# Recognition of a HEAT repeat surface by a helical minibinder

The surface covered by this binder is built mostly from helices, with short loops alongside, and it mixes hydrophobic patches with polar and charged side chains. It belongs to a HEAT repeat domain-containing protein from Pseudomonadota.

Target sequence: MKLSALRVKARRNTLEVEHILTAAKARLPGLRDELNRLSDECSWSRSPYLPDGTHVVPLAKWAEIAGAYAEEGIDALGVLADDPENVAYVIGLLEELQSHAAVNALMDFFSAVMQRPELAPETAWRLTSAYNLLLSFKDGVVATDEQATAVRTFLMRLLPLATTEHQTCLLFCALRGVGDASSLDFLVSHRDLAPPNETIRMTAMRAIRQRLRNTR

Starting binder, 66 residues in three helices: GIVEAMEAQLRRLEKDIDHFERLPPSEEIQRKASEHLEELYQIVKENPDLREAGKELIRRAAKLLA

Predicted structure:
């Protein structure tokens, strides 16, 4: 469904949007509070911005993406990801699912970007953020060997493109979950960082060392 | 306006970080700190007036990941 068609649909049928959001809330507890806030604030405002500065367009996008997932499942997200305006929302939804299927979907839907991140850098950095939140924490997804290899290979391709403290932070955070011995060699040599990234570097090194000990 | 909304968002993130710092370390807190780092970097990027306050919160959030 194109953005213009969703916007017309949302204007004509508030109950339909509310139904989509209710279905999404039931399946996506991590998004429930945000969808509740946006839904309540949209119903009271004609401004393009909510009182907290959030743009109203994100509500329409979340309704479209969450609704498609609720009705048609994870494969519908691949079709929606063909539209650049949907990409960040598709990645955000998959991040919230916290499942191997969501990791596999990211790897499948964005395989071209993972092979050549320079072609879509914003998408590549958004993927890095999602892989960190999916794979770098014990209460998330423990990457399979295939997932870890694919994601780590992507991060190493992205490494030369990192030019900001934030981009460096994202890479180090994601390496906590999927880094290996060659990642560790890079982290050891990358020593002269400002305090936020130096802390993250050390944390990533610790996680990788622990993982290498456990596999030997 | 937009600046006032971003200041409110920054204060919400600060309140969360204050709370996380008082709790025992956990994977859930580290995940939330990682999410907050990303929000803080976005605020700092888009709002130069909030850069110093945002940088301080970034340092505190990064320490929660240690």

All structures and outcomes here are computed, and none has been tested in the laboratory. Each candidate carries one or more swaps in the incumbent, the best binder so far, and is compared with it. Swaps are carried forward only when a candidate becomes the incumbent.

## 1. R31E

Binder R31, on helix 2, hydrogen-bonds to target Q98 and the L133 backbone, lies against F137 and forms a salt bridge with D139. Glutamate here is predicted to be severely damaging, and no reliable complex emerges. The shorter, negative side chain probably loses the hydrogen bonds and repels D139.

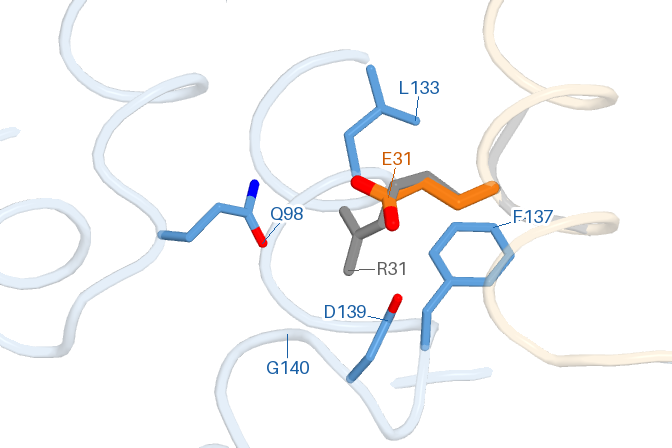
R31E near target Q98, L133, F137 and D139, with the old side chain gray, the new one orange and target residues blue. In every panel, a dashed line is a polar contact in that particular model; the text follows the consensus of the predictions, so the two can differ.

## 2. Y41Q

Farther along helix 2, Y41 rests against target E165, H166 and C169. With glutamine, predicted binding is far weaker and the binder's placement is uncertain. A flexible amide seems a poor substitute for the broad aromatic ring.

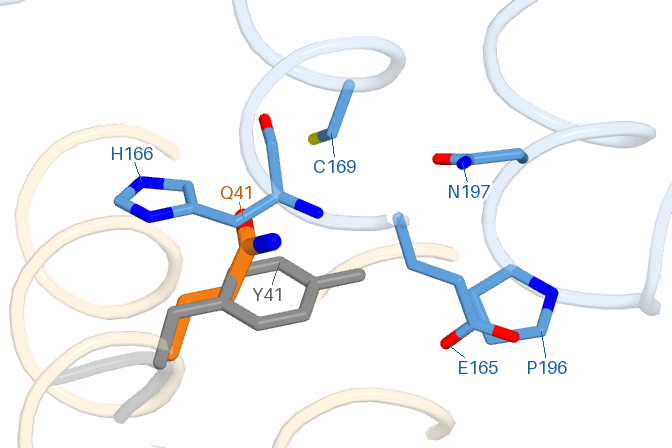
Y41Q beside target E165, H166 and C169.

## 3. R31N and E35K

These swaps replace the arginine that pairs with target D139 and a glutamate that touches target L133. Together they are predicted to be strongly deleterious, leaving no dependable binding mode. Asparagine may be too short to replace arginine, although the two effects cannot be separated.

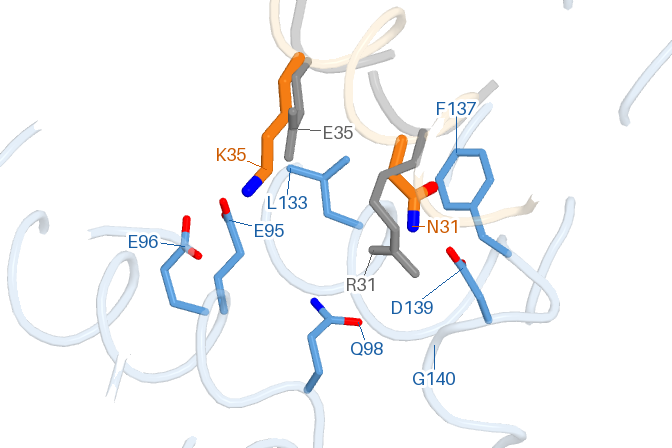
R31N and E35K among target E95, E96, L133 and D139.

## 4. A5I, E38M and I58V

On helix 1, A5 grazes target D52 and G53. E38, on helix 2, hydrogen-bonds to target S129 and touches L170, while I58, on helix 3, meets target P196. The candidate is a poorer predicted binder. It docks differently, with I5 against target H166, C169 and L170, and neither M38 nor V58 keeps a steady contact. The added hydrophobic group on helix 1 may favor a competing orientation.

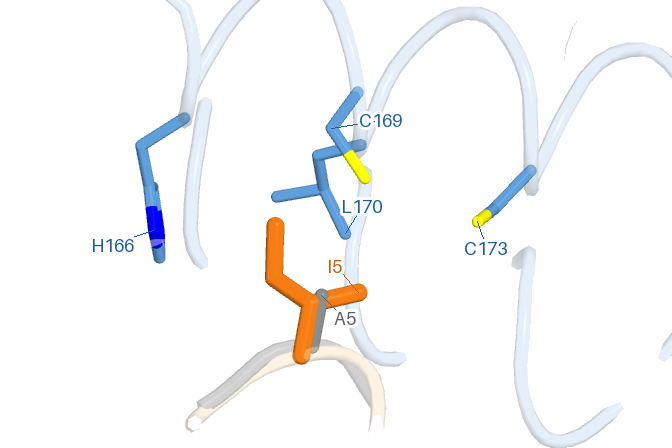
A5I with target H166, C169, L170 and C173.

## 5. I2L, R31V and K63I

I2, on helix 1, touches target Y49, R31 reaches the target loop bearing F137 and D139, and K63, on helix 3, brushes target T199. The combination is predicted to be very harmful and cannot be placed with confidence. Loss of the arginine is the likeliest cause, though the other swaps may contribute.

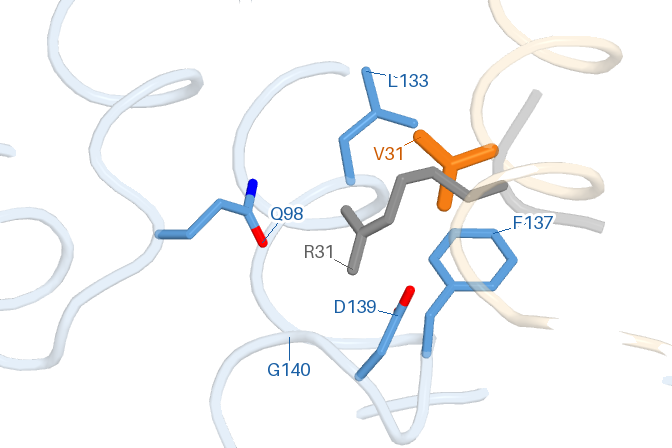
R31V near target Q98, L133, F137 and D139.

## 6. E27R, R31E and A66S

E27, early in helix 2, lies against target K138 and hydrogen-bonds to its backbone. R31 pairs with target D139, and the backbone of the terminal A66 bonds to target R206. Predicted binding is much weaker, with no well-defined complex. The two reversals preserve net charge, which suggests that the location of each charge matters.

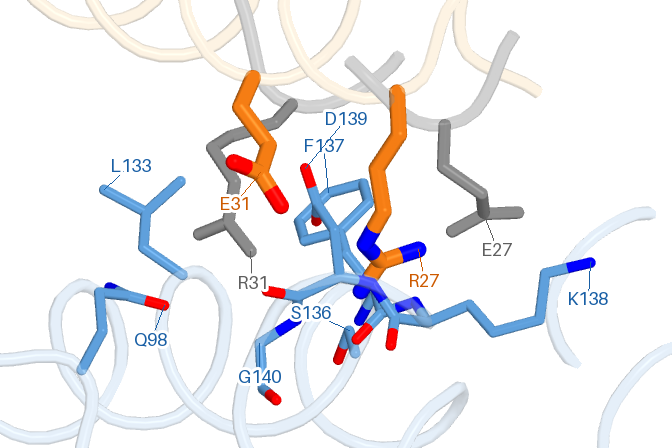
E27R and R31E beside target F137, K138 and D139.

## 7. R12V, E28P and E35K

Binder R12, on helix 1, has no steady partner. On helix 2, E28 only skims target D139, and E35 touches target L133. This set is predicted to be advantageous, and the candidate becomes the incumbent.

In a shifted pose, K35 keeps the L133 contact and forms salt bridges with target E95 and E96, while P28 rests on D139. Binder Q30 gains a hydrogen bond to target R176, L37 meets target C169, and R31 settles against L133 but loses its salt bridge. Placing a positive charge beside two glutamates plausibly helps, but no swap can be credited alone.

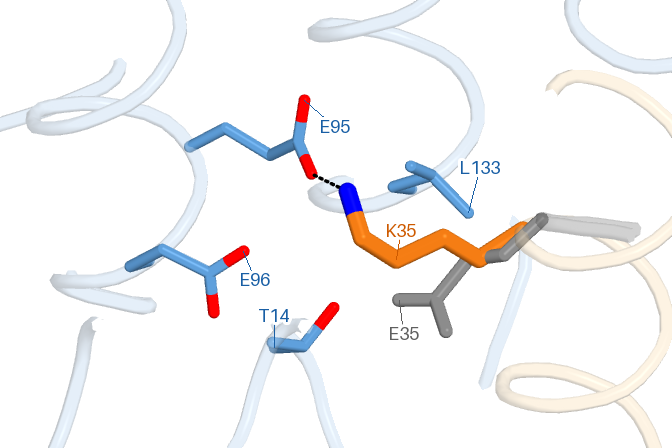
E35K with target E95, E96 and L133.

## 8. S34R and K63M

S34, in the middle of helix 2, hydrogen-bonds to target N132 and touches F137, whereas K63 scarcely reaches target T199. The pair of swaps is predicted to be highly damaging. No trustworthy pose results, perhaps because arginine cannot fit the space that serine occupies.

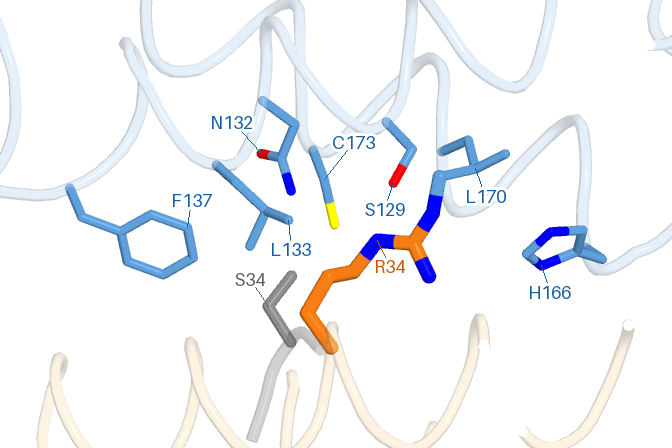
S34R among target N132, L133 and F137.

## 9. D16Y, S34W and I58Y

Aromatic rings replace D16, which has no steady contact from helix 1, S34 beside target N132 and F137, and I58 on target P196. The result is a far poorer predicted binder of uncertain orientation. Crowding at position 34 would explain both this candidate and the previous one, though neither isolates it.

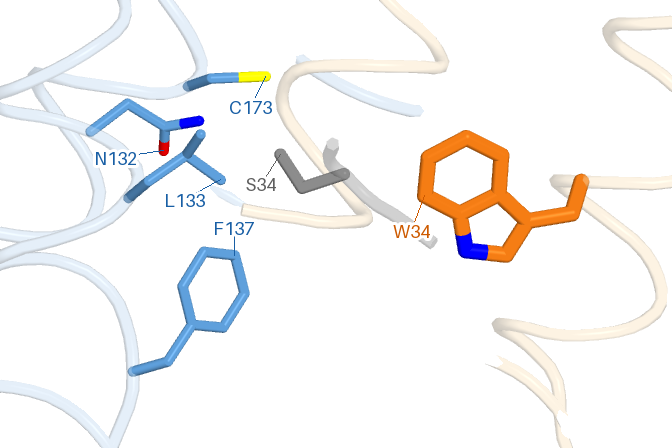
S34W near target N132, L133, F137 and C173.

## 10. P28I and R31Q

P28 rests on target D139, and R31 lies along target Q98, L133, F137 and D139, bonding to the L133 backbone. Replacing both is predicted to be severely deleterious, and docking becomes unreliable. Glutamine lacks arginine's reach and charge, and removing proline may also alter the start of helix 2.

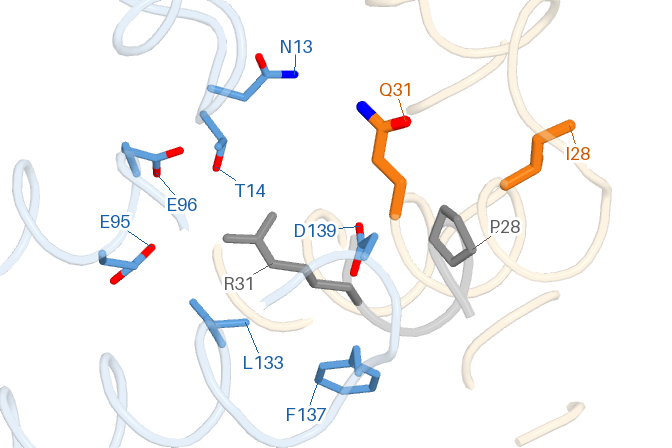
P28I and R31Q beside target L133, F137 and D139.

## 11. K35L

K35 bridges to target E95 and E96 and touches L133. With leucine, predicted binding is weaker. L35 keeps only the L133 contact. As the binder shifts, R31 regains its salt bridge and Y41 bonds to target E165, but other contacts lapse, including that of L37 with target C169. Leucine apparently offers too little in exchange for lysine's charge pairing.

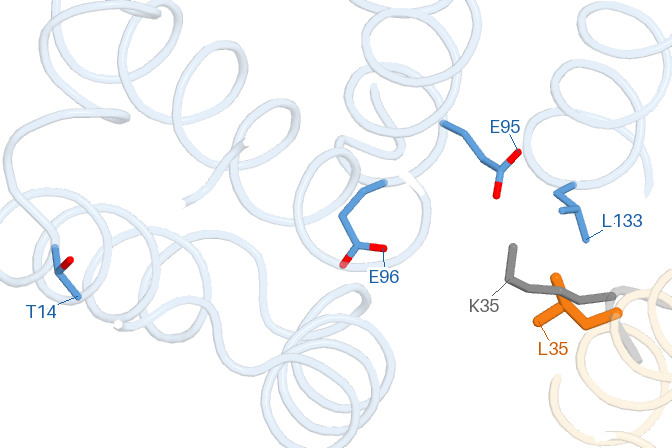
K35L with target E95, E96 and L133.

## 12. E27V and Y41I

In the incumbent, E27 holds the target K138 backbone and forms a salt bridge with R176, while Y41 covers target E165, H166 and C169. These swaps are predicted to be very harmful, and no convincing complex forms. Both branched replacements probably remove useful contacts, at opposite ends of helix 2.

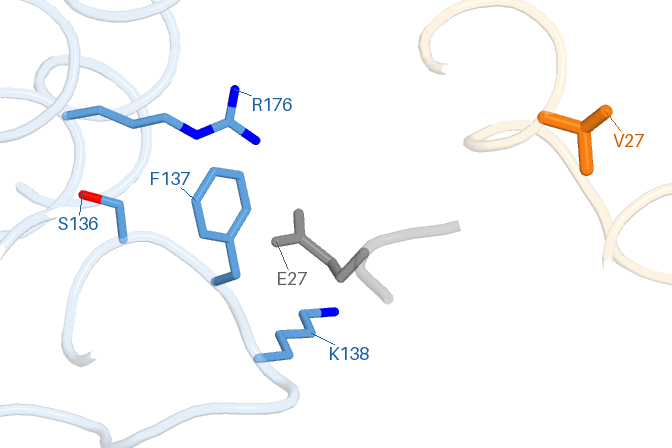
E27V near target K138 and R176.

## 13. E27R

This swap reverses the charge of the glutamate facing target K138 and R176. Predicted binding is far weaker, with the pose left unresolved. Repulsion is the likely reason, since arginine replaces a salt bridge with a positive charge beside two others.

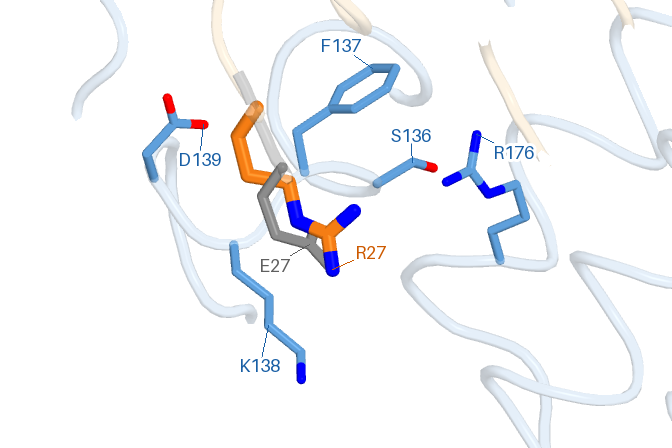
E27R beside target F137, K138 and R176.

## 14. E38N

E38 now hydrogen-bonds to target S129 and N132 and touches L170. Asparagine is predicted to be beneficial and is carried forward in a new incumbent. The pose adjusts, and N38 bonds to target S129 and H166. A short, neutral amide may suit this partly hydrophobic site because it makes hydrogen bonds without burying a charge.

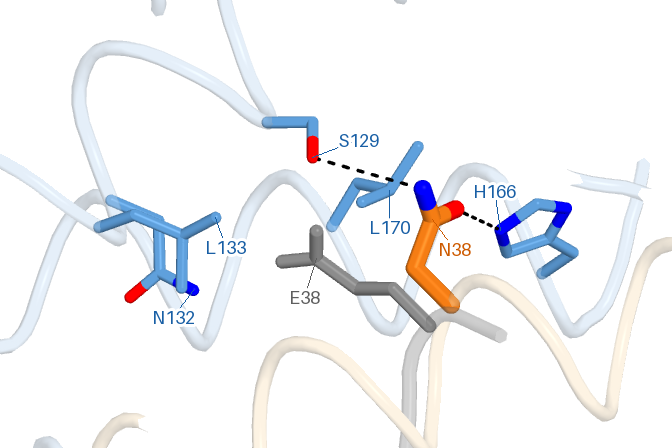
E38N among target S129, N132, H166 and L170.

## 15. K35W

Tryptophan replaces the lysine that pairs with target E95 and E96 and leans on L133. The swap is predicted to be neutral, so the incumbent keeps lysine. In a shifted pose, W35 contacts L133 and the target's own R12, while binder R31 recovers its salt bridge with D139. The large ring may repay the lost charge pairing with packing that leucine cannot supply.

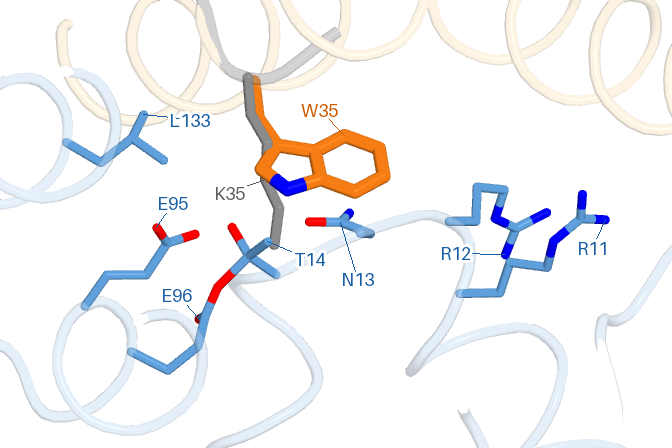
K35W with target R12, E95, E96 and L133.

## 16. Q30Y

Q30, on helix 2, lies against target F137 and hydrogen-bonds to R176. Tyrosine makes a poorer predicted binder. It keeps the F137 contact but loses the hydrogen bond, and the binder shifts so that E27 and R31 engage target D139 while R31 stops packing against L133. The polar link to R176 appears more useful than an added ring.

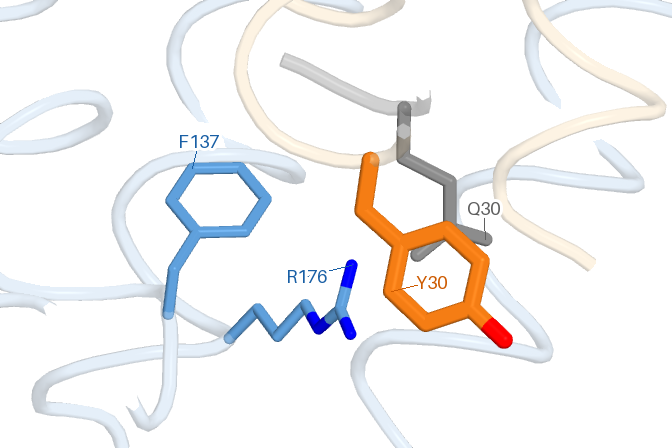
Q30Y beside target F137 and R176.

## 17. V12R and R59E

Neither V12 on helix 1 nor R59 on helix 3 has a steady target contact, and the first swap restores the starting residue. The pair is predicted to be helpful, and this candidate takes over as incumbent. After a shift in pose, binder R12 forms a salt bridge with target E41 and lies against target R37 despite their like charges. E59 touches target P196. The interface may gain from being wider, but each swap's share is unknown.

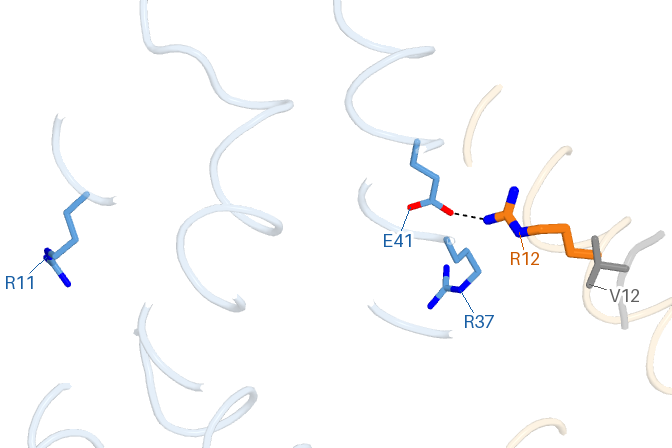
V12R near target R11, R37 and E41.

## 18. A62M, L65M and A66N

On helix 3, A62 sits against target P196 and I200, while L65 touches target F137 and I200 and bonds through its backbone to R176. A66 makes only glancing contact with target T199, T203 and R206. The swaps are predicted to be strongly damaging, and the binder cannot be reliably positioned. Methionine at 62 may overfill a close fit, though the other swaps could share the blame.

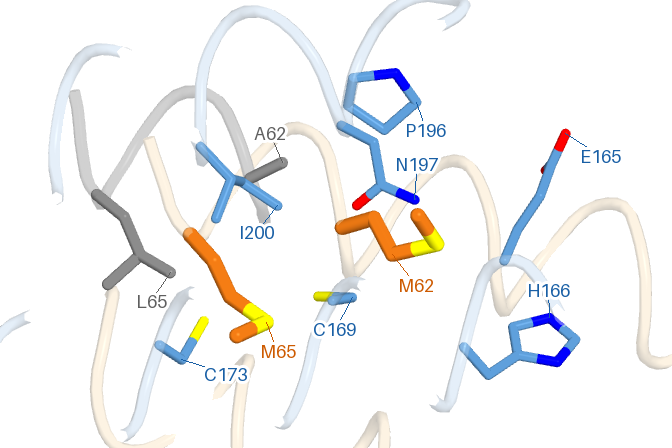
A62M and L65M with target C169, C173, P196 and I200.

## What this surface favors

The best design is candidate 17, a far better predicted binder than the start, from which it differs by E28P, E35K, E38N and R59E.

Final sequence: GIVEAMEAQLRRLEKDIDHFERLPPSEPIQRKASKHLNELYQIVKENPDLREAGKELIERAAKLLA

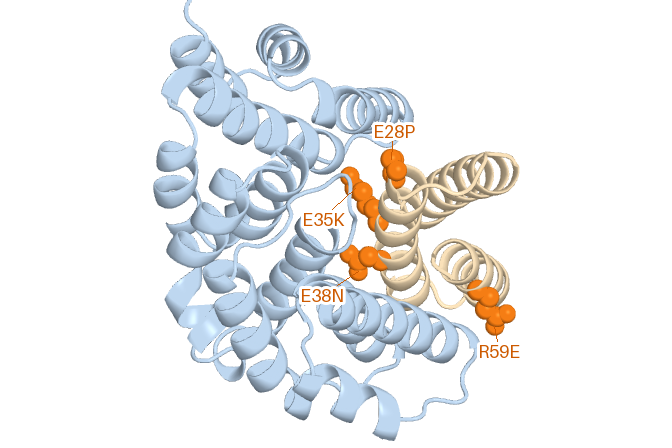
The final complex, with the target pale blue, the binder pale orange and side chains that differ from the start as orange spheres.

The predictions favor an interface carried by binder helix 2. Single swaps support an acidic E27 beside target K138 and R176, an amide at Q30 bonding to R176, and a long, positive R31 against target L133, F137 and D139. They also support a short, neutral N38 by target S129 and H166, and an aromatic Y41 over target E165, H166 and C169. At position 35, lysine complements the target's glutamates, and tryptophan is predicted to be tolerated.

The remaining preferences rest on combined swaps and are less certain. They point to proline at 28, a small polar residue at 34, and a hydrophobic helix 3 face of I58, A62 and L65 over target P196, I200 and F137, with binder R12 and E59 extending the contact area.

The changes to avoid are charge reversal at 27, replacement of R31, loss of the ring at 41, tyrosine at 30, leucine at 35 and, probably, added bulk at 34 or 62.